# A nanobody against a bacterial cytotoxin

The target, a bacterial cytotoxin or one domain of it: MSILRLKMSDETADLIRSLHPDIKRKIKAALQTVLSDPLSGKALKDELEGLQSFKVGKFRVIYKTTKDKGVIEVVTIGPRKTIYEETFRLLKRGKL

The starting binder, a nanobody of 112 residues: EVQLVESGGGLVQAGGSLRLSCVASGIDIDLKQMAWYRQPPGNERDWVATIFLSSTEYADSVKGRFTVSRDNAKNTLYLQMNSLEPEDTATYYCWDFNHKIWGQGTLVTVSS

The two are predicted to dock like this:
Amino acid sequence: MSILRLKMSDETADLIRSLHPDIKRKIKAALQTVLSDPLSGKALKDELEGLQSFKVGKFRVIYKTTKDKGVIEVVTIGPRKTIYEETFRLLKRGKL
Amino acid sequence: EVQLVESGGGLVQAGGSLRLSCVASGIDIDLKQMAWYRQPPGNERDWVATIFLSSTEYADSVKGRFTVSRDNAKNTLYLQMNSLEPEDTATYYCWDFNHKIWGQGTLVTVSS
């Protein structure tokens, strides 16, 4: 049986654990949605092509799905205002 | 260092119940996708159940009889096994998809 697997760094998990309870609950629900339906996030364009963004209020969950391996990698999570620049920075450093 | 330690196995008659535990150390399982696998004698490991947060999935052979759950305060994963059948006889393993770590296993023997 093929099972989608969700990967997340300990740093990202710790970030989620530190969030205000209201947003933390919504982010946890969003991660469950992404695991069950990886296409539910918005496909990113241009330099960020291949990544998807799931909206959670003022926050975004950035993830990448490697379908031939059945893996969903949570790349980063953060406020809408800064998340795409942070993601681009990670991409330029080869961290994606 | 990440470690997973299974317990709760034993000998049980068909139709009986057991609850397995997997205590994790070195990681916090709350945001990690965890699973139970089993290895029947002389066979390969088979997937049993997966849990991520409140989302669960089960192999067809155990649906309705087994329940996976977790207690984040105790950093412990559980497998409640009801209506056990001799075919459920196996060594049961806890698995962490993120760190790719197995526990040592706990043996469940179901007698007819």

Residues are numbered sequentially along each chain, without antibody-specific numbering. The site on the target takes in a strand (Arg5 to Lys7), its flanking loop residues (Ile3, Met8, Ser9), and two helical stretches, Asp10 to Arg17 and Lys28 to Ser36. The nanobody meets it with all three CDR loops and with framework Trp47, which rests on the target's Ile3.

The structures and the changes in binding all come from a computational model that assesses predicted interfaces, so nothing here is measured. Each mutant is built on and compared with the incumbent, the best design so far. Mutations are always in the binder.

## CDR1 and CDR2 against the helices

We begin with aspartate 28 to leucine. In CDR1, Asp28 lies against the target's Arg17, forming a salt bridge and a backbone hydrogen bond with it. Computed binding goes up, and this mutant becomes the incumbent. Leu28 keeps only the nonpolar contact, while the binder's Asp30 switches its salt bridge from the target's Lys28 to Arg17. The likely benefit is a division of labour: leucine covers the arginine's hydrocarbon stem while Asp30 pairs with its charge.

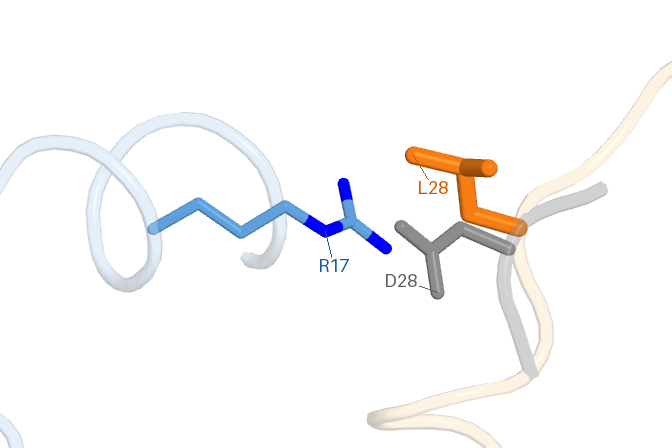
Aspartate 28 to leucine beside the target's Arg17, with the old side chain gray, the new one orange and target residues blue. Here and below, any dashes link polar atoms that lie close in one sampled model; the text follows the consensus of the predictions, so the two can differ.

The next mutant combines leucine 31 to threonine in CDR1 with leucine 53 to valine in CDR2. The binder's Leu31 nestles among the target's Ala13, Ile16, Arg17 and Lys28, and Leu53 leans on the target's Lys28 and Gln32. The modelled interface deteriorates badly, with no reliable placement of the binder. Both replacements are shorter and branch close to the backbone, so either may fail to reach the helices.

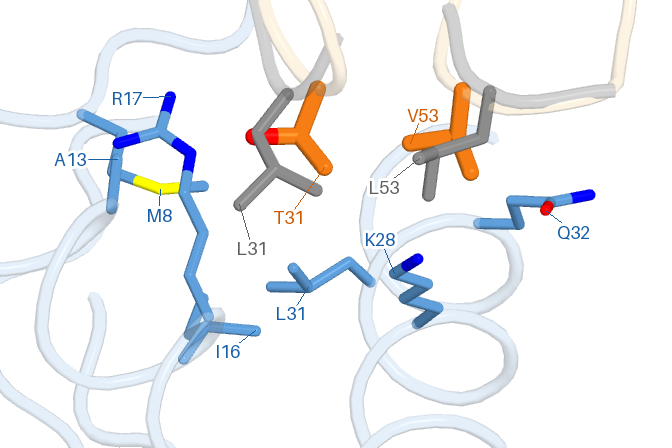
Leucine 31 to threonine and leucine 53 to valine, overlaid on the incumbent's pose near the target's Ala13, Ile16, Lys28 and Gln32.

## CDR3 along the strand

Phenylalanine 97 to tyrosine comes with asparagine 98 to tyrosine. Phe97 rests on the target's Arg5, while Asn98 touches Lys7 and hydrogen-bonds to the backbone of Met8. Predicted binding is reduced. Tyr97 still meets Arg5, and Tyr98 spreads over Lys7, Met8 and Ser9 but lacks the hydrogen bond. Broader contact may be poor payment for that bond, although the two mutations cannot be judged separately.

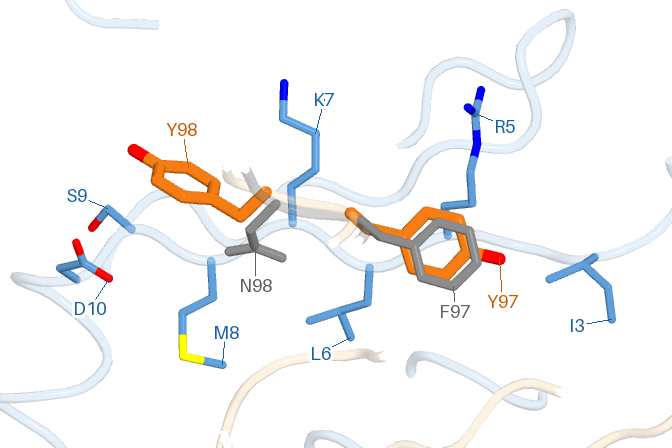
Phenylalanine 97 and asparagine 98, each changed to tyrosine, beside the target's Arg5, Lys7, Met8 and Ser9.

## CDR1 from the helices to the strand

Leucine 31 to phenylalanine puts a ring where the binder's leucine sits among the target's Ala13, Ile16, Arg17 and Lys28. Computed binding goes down sharply, and the model cannot settle on a pose. Because both residues are hydrophobic, shape is the probable cause: this hollow seems to fit leucine closely and to leave little room for a rigid ring.

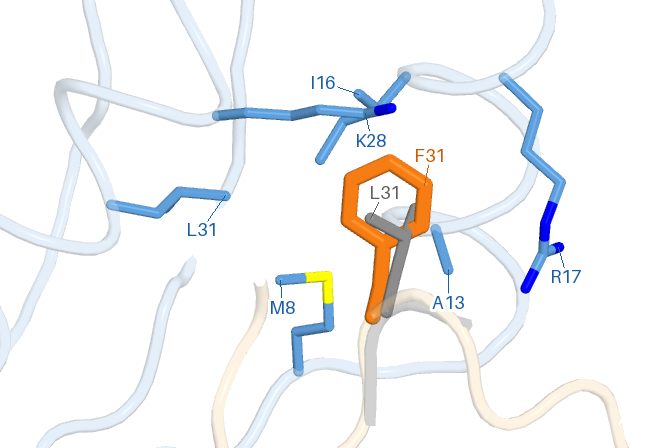
Leucine 31 to phenylalanine among the target's Met8, Ala13, Ile16, Arg17, Lys28 and Leu31.

Now leucine 28 to asparagine is paired with glutamine 33 to glutamate. Leu28 covers the target's Arg17, and Gln33 lies on Arg5 while hydrogen-bonding to the backbone of Leu4 and Leu6. The pair is predicted to impair binding severely, leaving no dependable pose. Asparagine gives up a nonpolar surface, and glutamate cannot donate side-chain hydrogen bonds to backbone carbonyls. Either could be responsible.

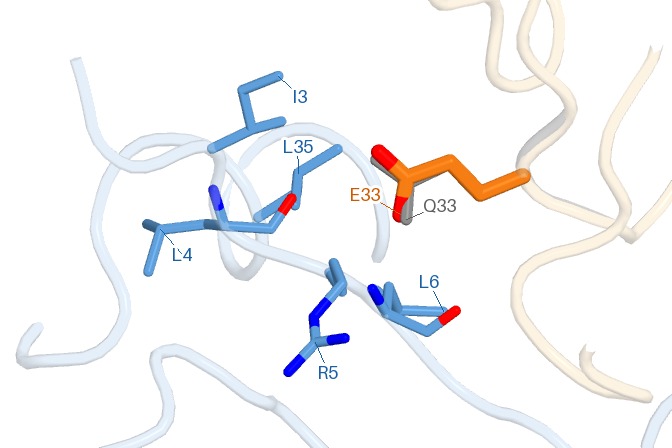
Glutamine 33 to glutamate, overlaid on the incumbent's pose beside the target's Leu4, Arg5 and Leu6.

Leucine 28 to methionine alters only the side chain that covers the target's Arg17. Predicted binding is essentially unchanged, so leucine stays. Methionine makes the same contact, suggesting that this position benefits from a nonpolar chain without being particular about its shape.

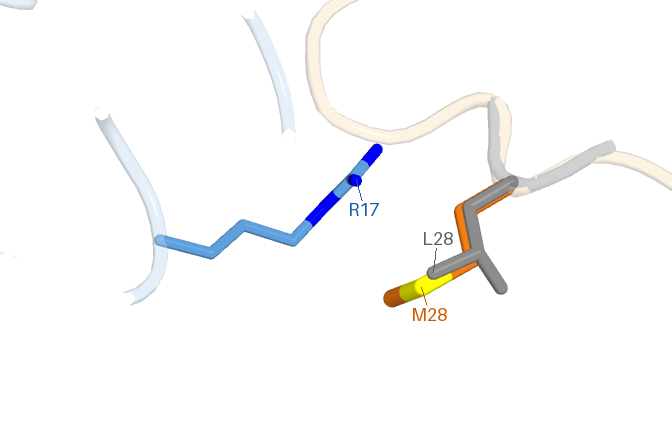
Leucine 28 to methionine next to the target's Arg17.

Further along CDR1 comes lysine 32 to tyrosine. Lys32 forms a salt bridge with the target's Asp10 and a hydrogen bond to the backbone of Met8. The modelled interface improves greatly, and the new incumbent carries both Leu28 and Tyr32. The tyrosine lies against Met8 and Ala13 and hydrogen-bonds to Asp10. It probably suits this mixed surface because its ring covers the nonpolar part while its hydroxyl can still serve the carboxylate.

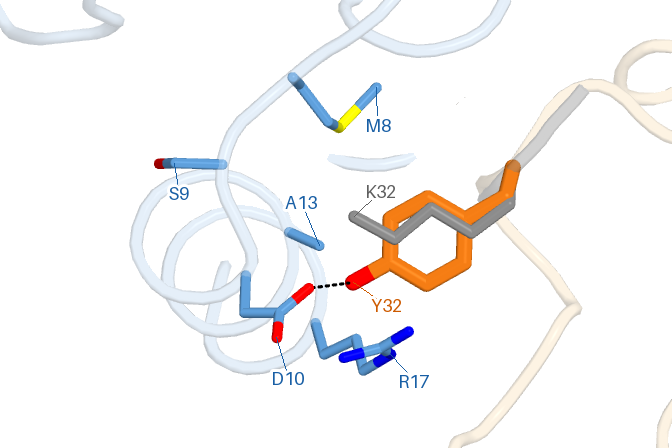
Lysine 32 to tyrosine near the target's Met8, Asp10 and Ala13.

## CDR1 and its neighbours across the site

Glutamine 33 to phenylalanine is combined with asparagine 98 to glutamine. Both original residues hydrogen-bond to the target's backbone, Gln33 at Leu4 and Leu6, and Asn98 at Met8. Computed binding goes down steeply, and no credible pose emerges. Phenylalanine brings bulk without a polar group, and glutamine's extra carbon may push the amide out of position. Backbone partners have little freedom to adjust, which could make either mutation costly.

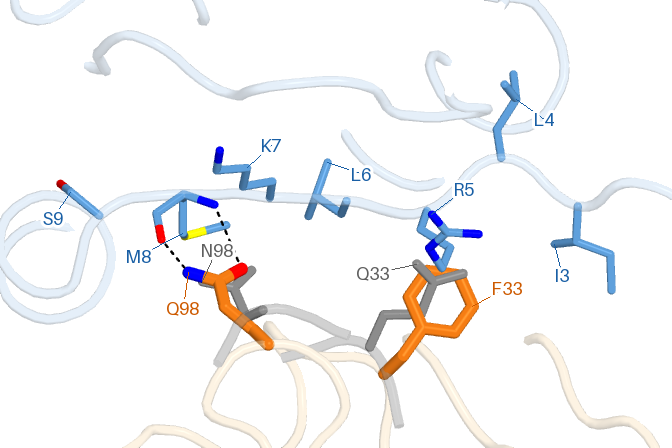
Glutamine 33 to phenylalanine and asparagine 98 to glutamine along the target's Ile3 to Ser9.

Leucine 31 to asparagine and tyrosine 32 to valine change adjacent residues. The binder's Leu31 fills the hollow by the target's Ala13 and Ile16, and Tyr32 touches Met8, Ala13 and Asp10. Predicted binding is greatly reduced, with the binder's position left uncertain. Plausibly, a polar amide is ill suited to the hollow and valine is too short to replace the ring, but their shares of the loss are unknown.

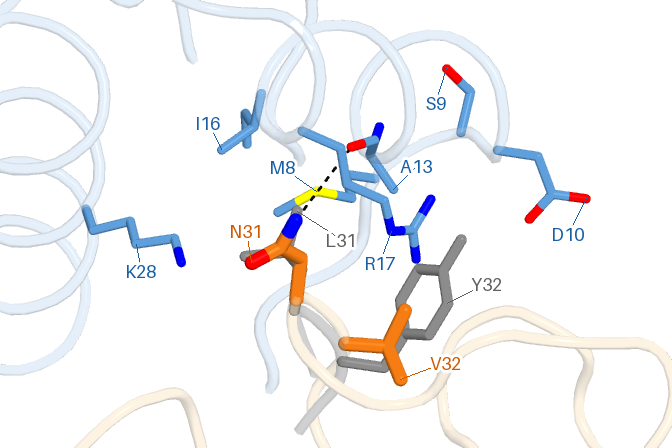
Leucine 31 to asparagine and tyrosine 32 to valine near the target's Met8, Asp10, Ala13 and Ile16.

Tyrosine 32 to tryptophan arrives with serine 54 to arginine in CDR2. Tyr32 spans the target's Met8, Ala13 and Asp10, while Ser54 hydrogen-bonds to the target's Gln32 through both backbone and side chain. The modelled interface deteriorates markedly. Trp32 touches the same residues but loses the bond to Asp10, and Arg54 keeps only the backbone bond. Elsewhere, the binder's Phe97 reaches the target's Ile3, and its Lys100 comes near the like-charged Arg5. The lost bonds and that repulsion may all contribute.

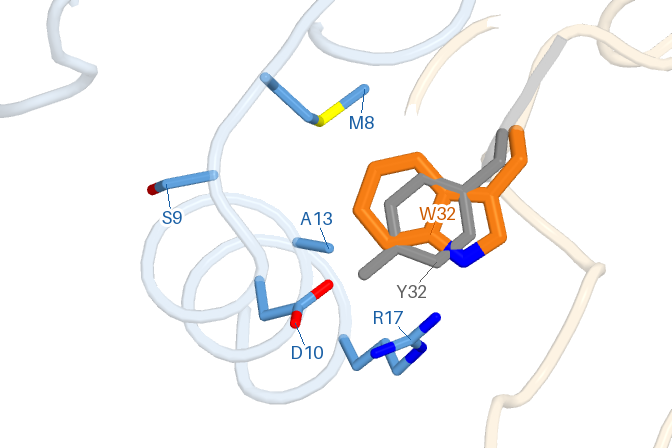
Tyrosine 32 to tryptophan beside the target's Met8, Asp10 and Ala13.

Glutamine 33 to tyrosine and asparagine 98 to glycine replace the amides that bond to the target's backbone at Leu4, Leu6 and Met8. Together they are predicted to impair binding heavily, and the model finds no convincing arrangement. Tyrosine may crowd the strand, while glycine removes a side chain and probably loosens CDR3.

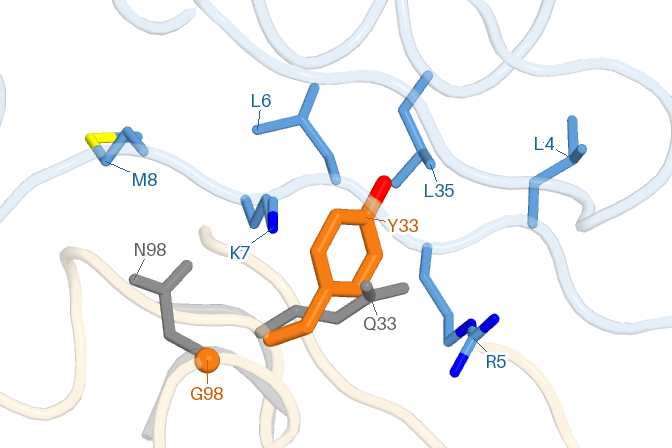
Glutamine 33 to tyrosine and asparagine 98 to glycine, overlaid on the incumbent's pose along the target's Leu4 to Met8.

The following mutant joins tyrosine 32 to leucine with glutamine 33 to valine. The original pair links the target's Met8, Asp10 and Ala13 with Leu4, Arg5 and Leu6. Computed binding goes down a long way. Leu32 makes no lasting contact, and Val33 touches Arg5 without bonding to the backbone. Other contacts disappear too: the binder's Leu31, Phe52 and Asn98 part from the target's Arg17, Gln32 and Lys7, respectively. Losing hydrogen bonds at both positions appears to loosen the wider interface.

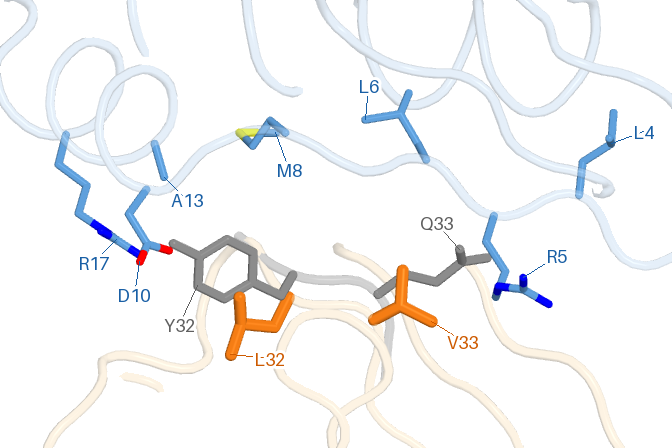
Tyrosine 32 to leucine and glutamine 33 to valine near the target's Arg5, Leu6, Met8 and Asp10.

## Charges in the three loops

Lysine 100 to aspartate reverses the charge of a CDR3 residue that has no persistent contact with the target. Predicted binding is about the same, and lysine is retained. Asp100 also stays clear of the target, so its charge presumably matters little.

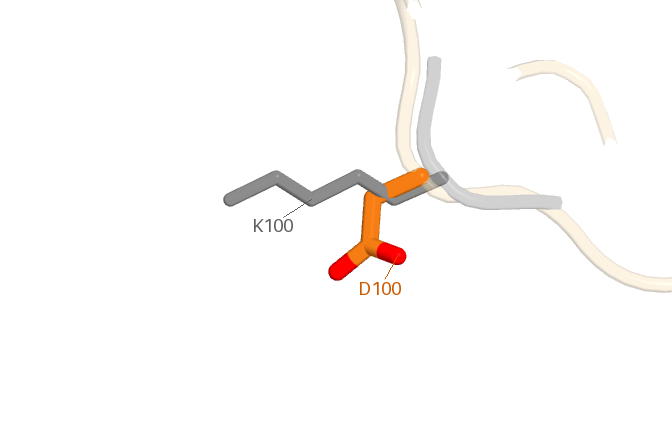
Lysine 100 to aspartate, with no target residue near enough to draw.

Tyrosine 32 to phenylalanine is paired with leucine 53 to arginine. Tyr32 bonds to the target's Asp10 beside Met8 and Ala13, and Leu53 rests on the target's Lys28 and Gln32. The modelled interface deteriorates drastically, and no trustworthy pose remains. Phenylalanine lacks the hydroxyl, while arginine brings a positive charge toward Lys28. Either explanation is reasonable, so this mutant does not establish the hydroxyl's worth.

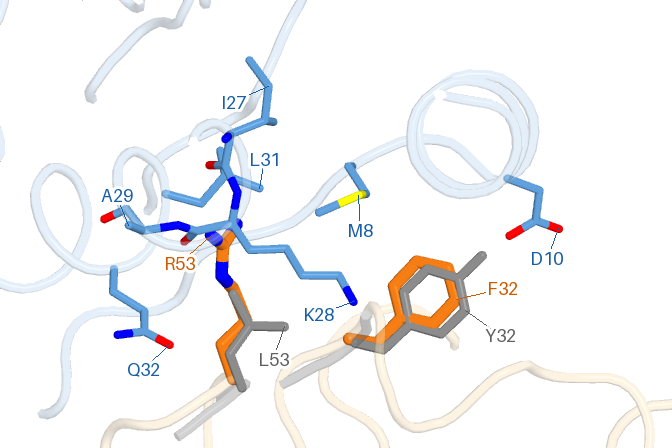
Tyrosine 32 to phenylalanine and leucine 53 to arginine, overlaid on the incumbent's pose near the target's Met8, Asp10, Lys28 and Gln32.

Aspartate 30 to asparagine changes the CDR1 residue that forms a salt bridge with the target's Arg17. Predicted binding is sharply reduced, and the binder has no well-defined pose. Since asparagine is nearly the same size, the missing charge is the likely cause. With leucine at position 28, Asp30 is the only acid paired with Arg17.

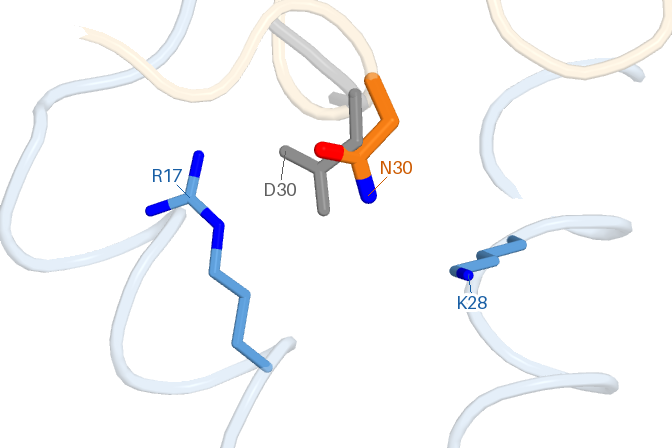
Aspartate 30 to asparagine, overlaid on the incumbent's pose beside the target's Arg17 and Lys28.

## The strand edge and CDR2

Glutamine 33 to threonine comes with serine 55 to isoleucine. Gln33 lies on the target's Arg5 and bonds to the backbone of Leu4 and Leu6, whereas Ser55 only grazes the target's Gln32. Computed binding goes up, and both mutations join the incumbent. Thr33 keeps the bond to Leu6 but leaves Leu4 and Arg5. Ile55 settles against the target's Gln32 and Leu35, while the binder's Phe52 loses contact with Gln32. Added nonpolar contact alongside a preserved backbone bond could explain the gain, but neither mutation is tested alone.

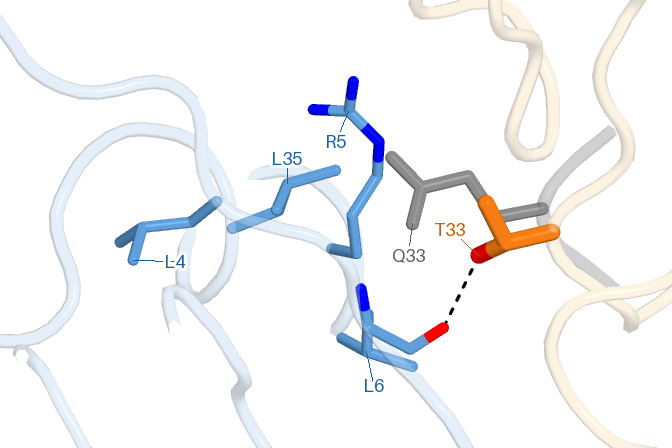
Glutamine 33 to threonine beside the target's Leu4, Arg5, Leu6 and Leu35.

## The whole interface

This mutant is the best design overall, carrying Leu28, Tyr32, Thr33 and Ile55. Its interface is modelled with confidence, and its predicted binding is greatly improved over the start.

Its sequence: EVQLVESGGGLVQAGGSLRLSCVASGILIDLYTMAWYRQPPGNERDWVATIFLSITEYADSVKGRFTVSRDNAKNTLYLQMNSLEPEDTATYYCWDFNHKIWGQGTLVTVSS

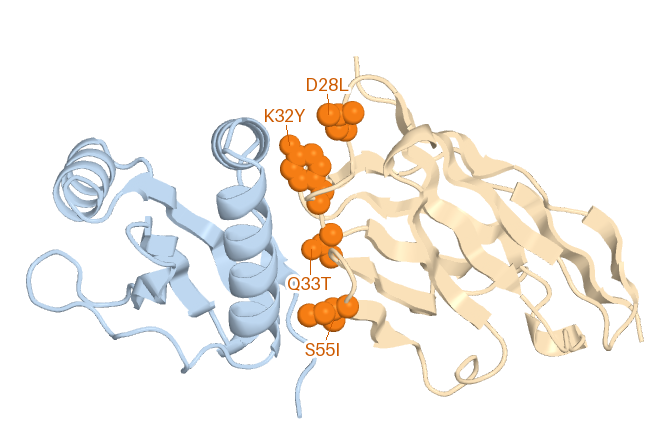
The final complex, with the target pale blue, the binder pale orange and the side chains that differ from the start as orange spheres.

The predictions favor a binder anchored through CDR1, with the clearest evidence coming from single mutations. The target's Arg17 is best served by a nonpolar leucine or methionine at binder position 28 and a negative charge at 30. The hollow lined by the target's Met8, Ala13, Ile16 and Lys28 prefers leucine at 31. Tyrosine at 32 covers Met8 and Ala13 while bonding to Asp10.

Paired mutations give less certain support to compact hydrogen-bonding side chains facing the target's backbone, threonine at 33 and asparagine at 98. In CDR2, the favored design sets hydrophobic Phe52, Leu53 and Ile55 against the target's Lys28 to Leu35 stretch, with Ser54 bonding to Gln32.

The predictions argue against neutralizing Asp30 or putting a ring at 31. More tentatively, they discourage shorter or polar residues at 31, replacing Tyr32, aromatics at 33 or 98, and arginine at 53 or 54.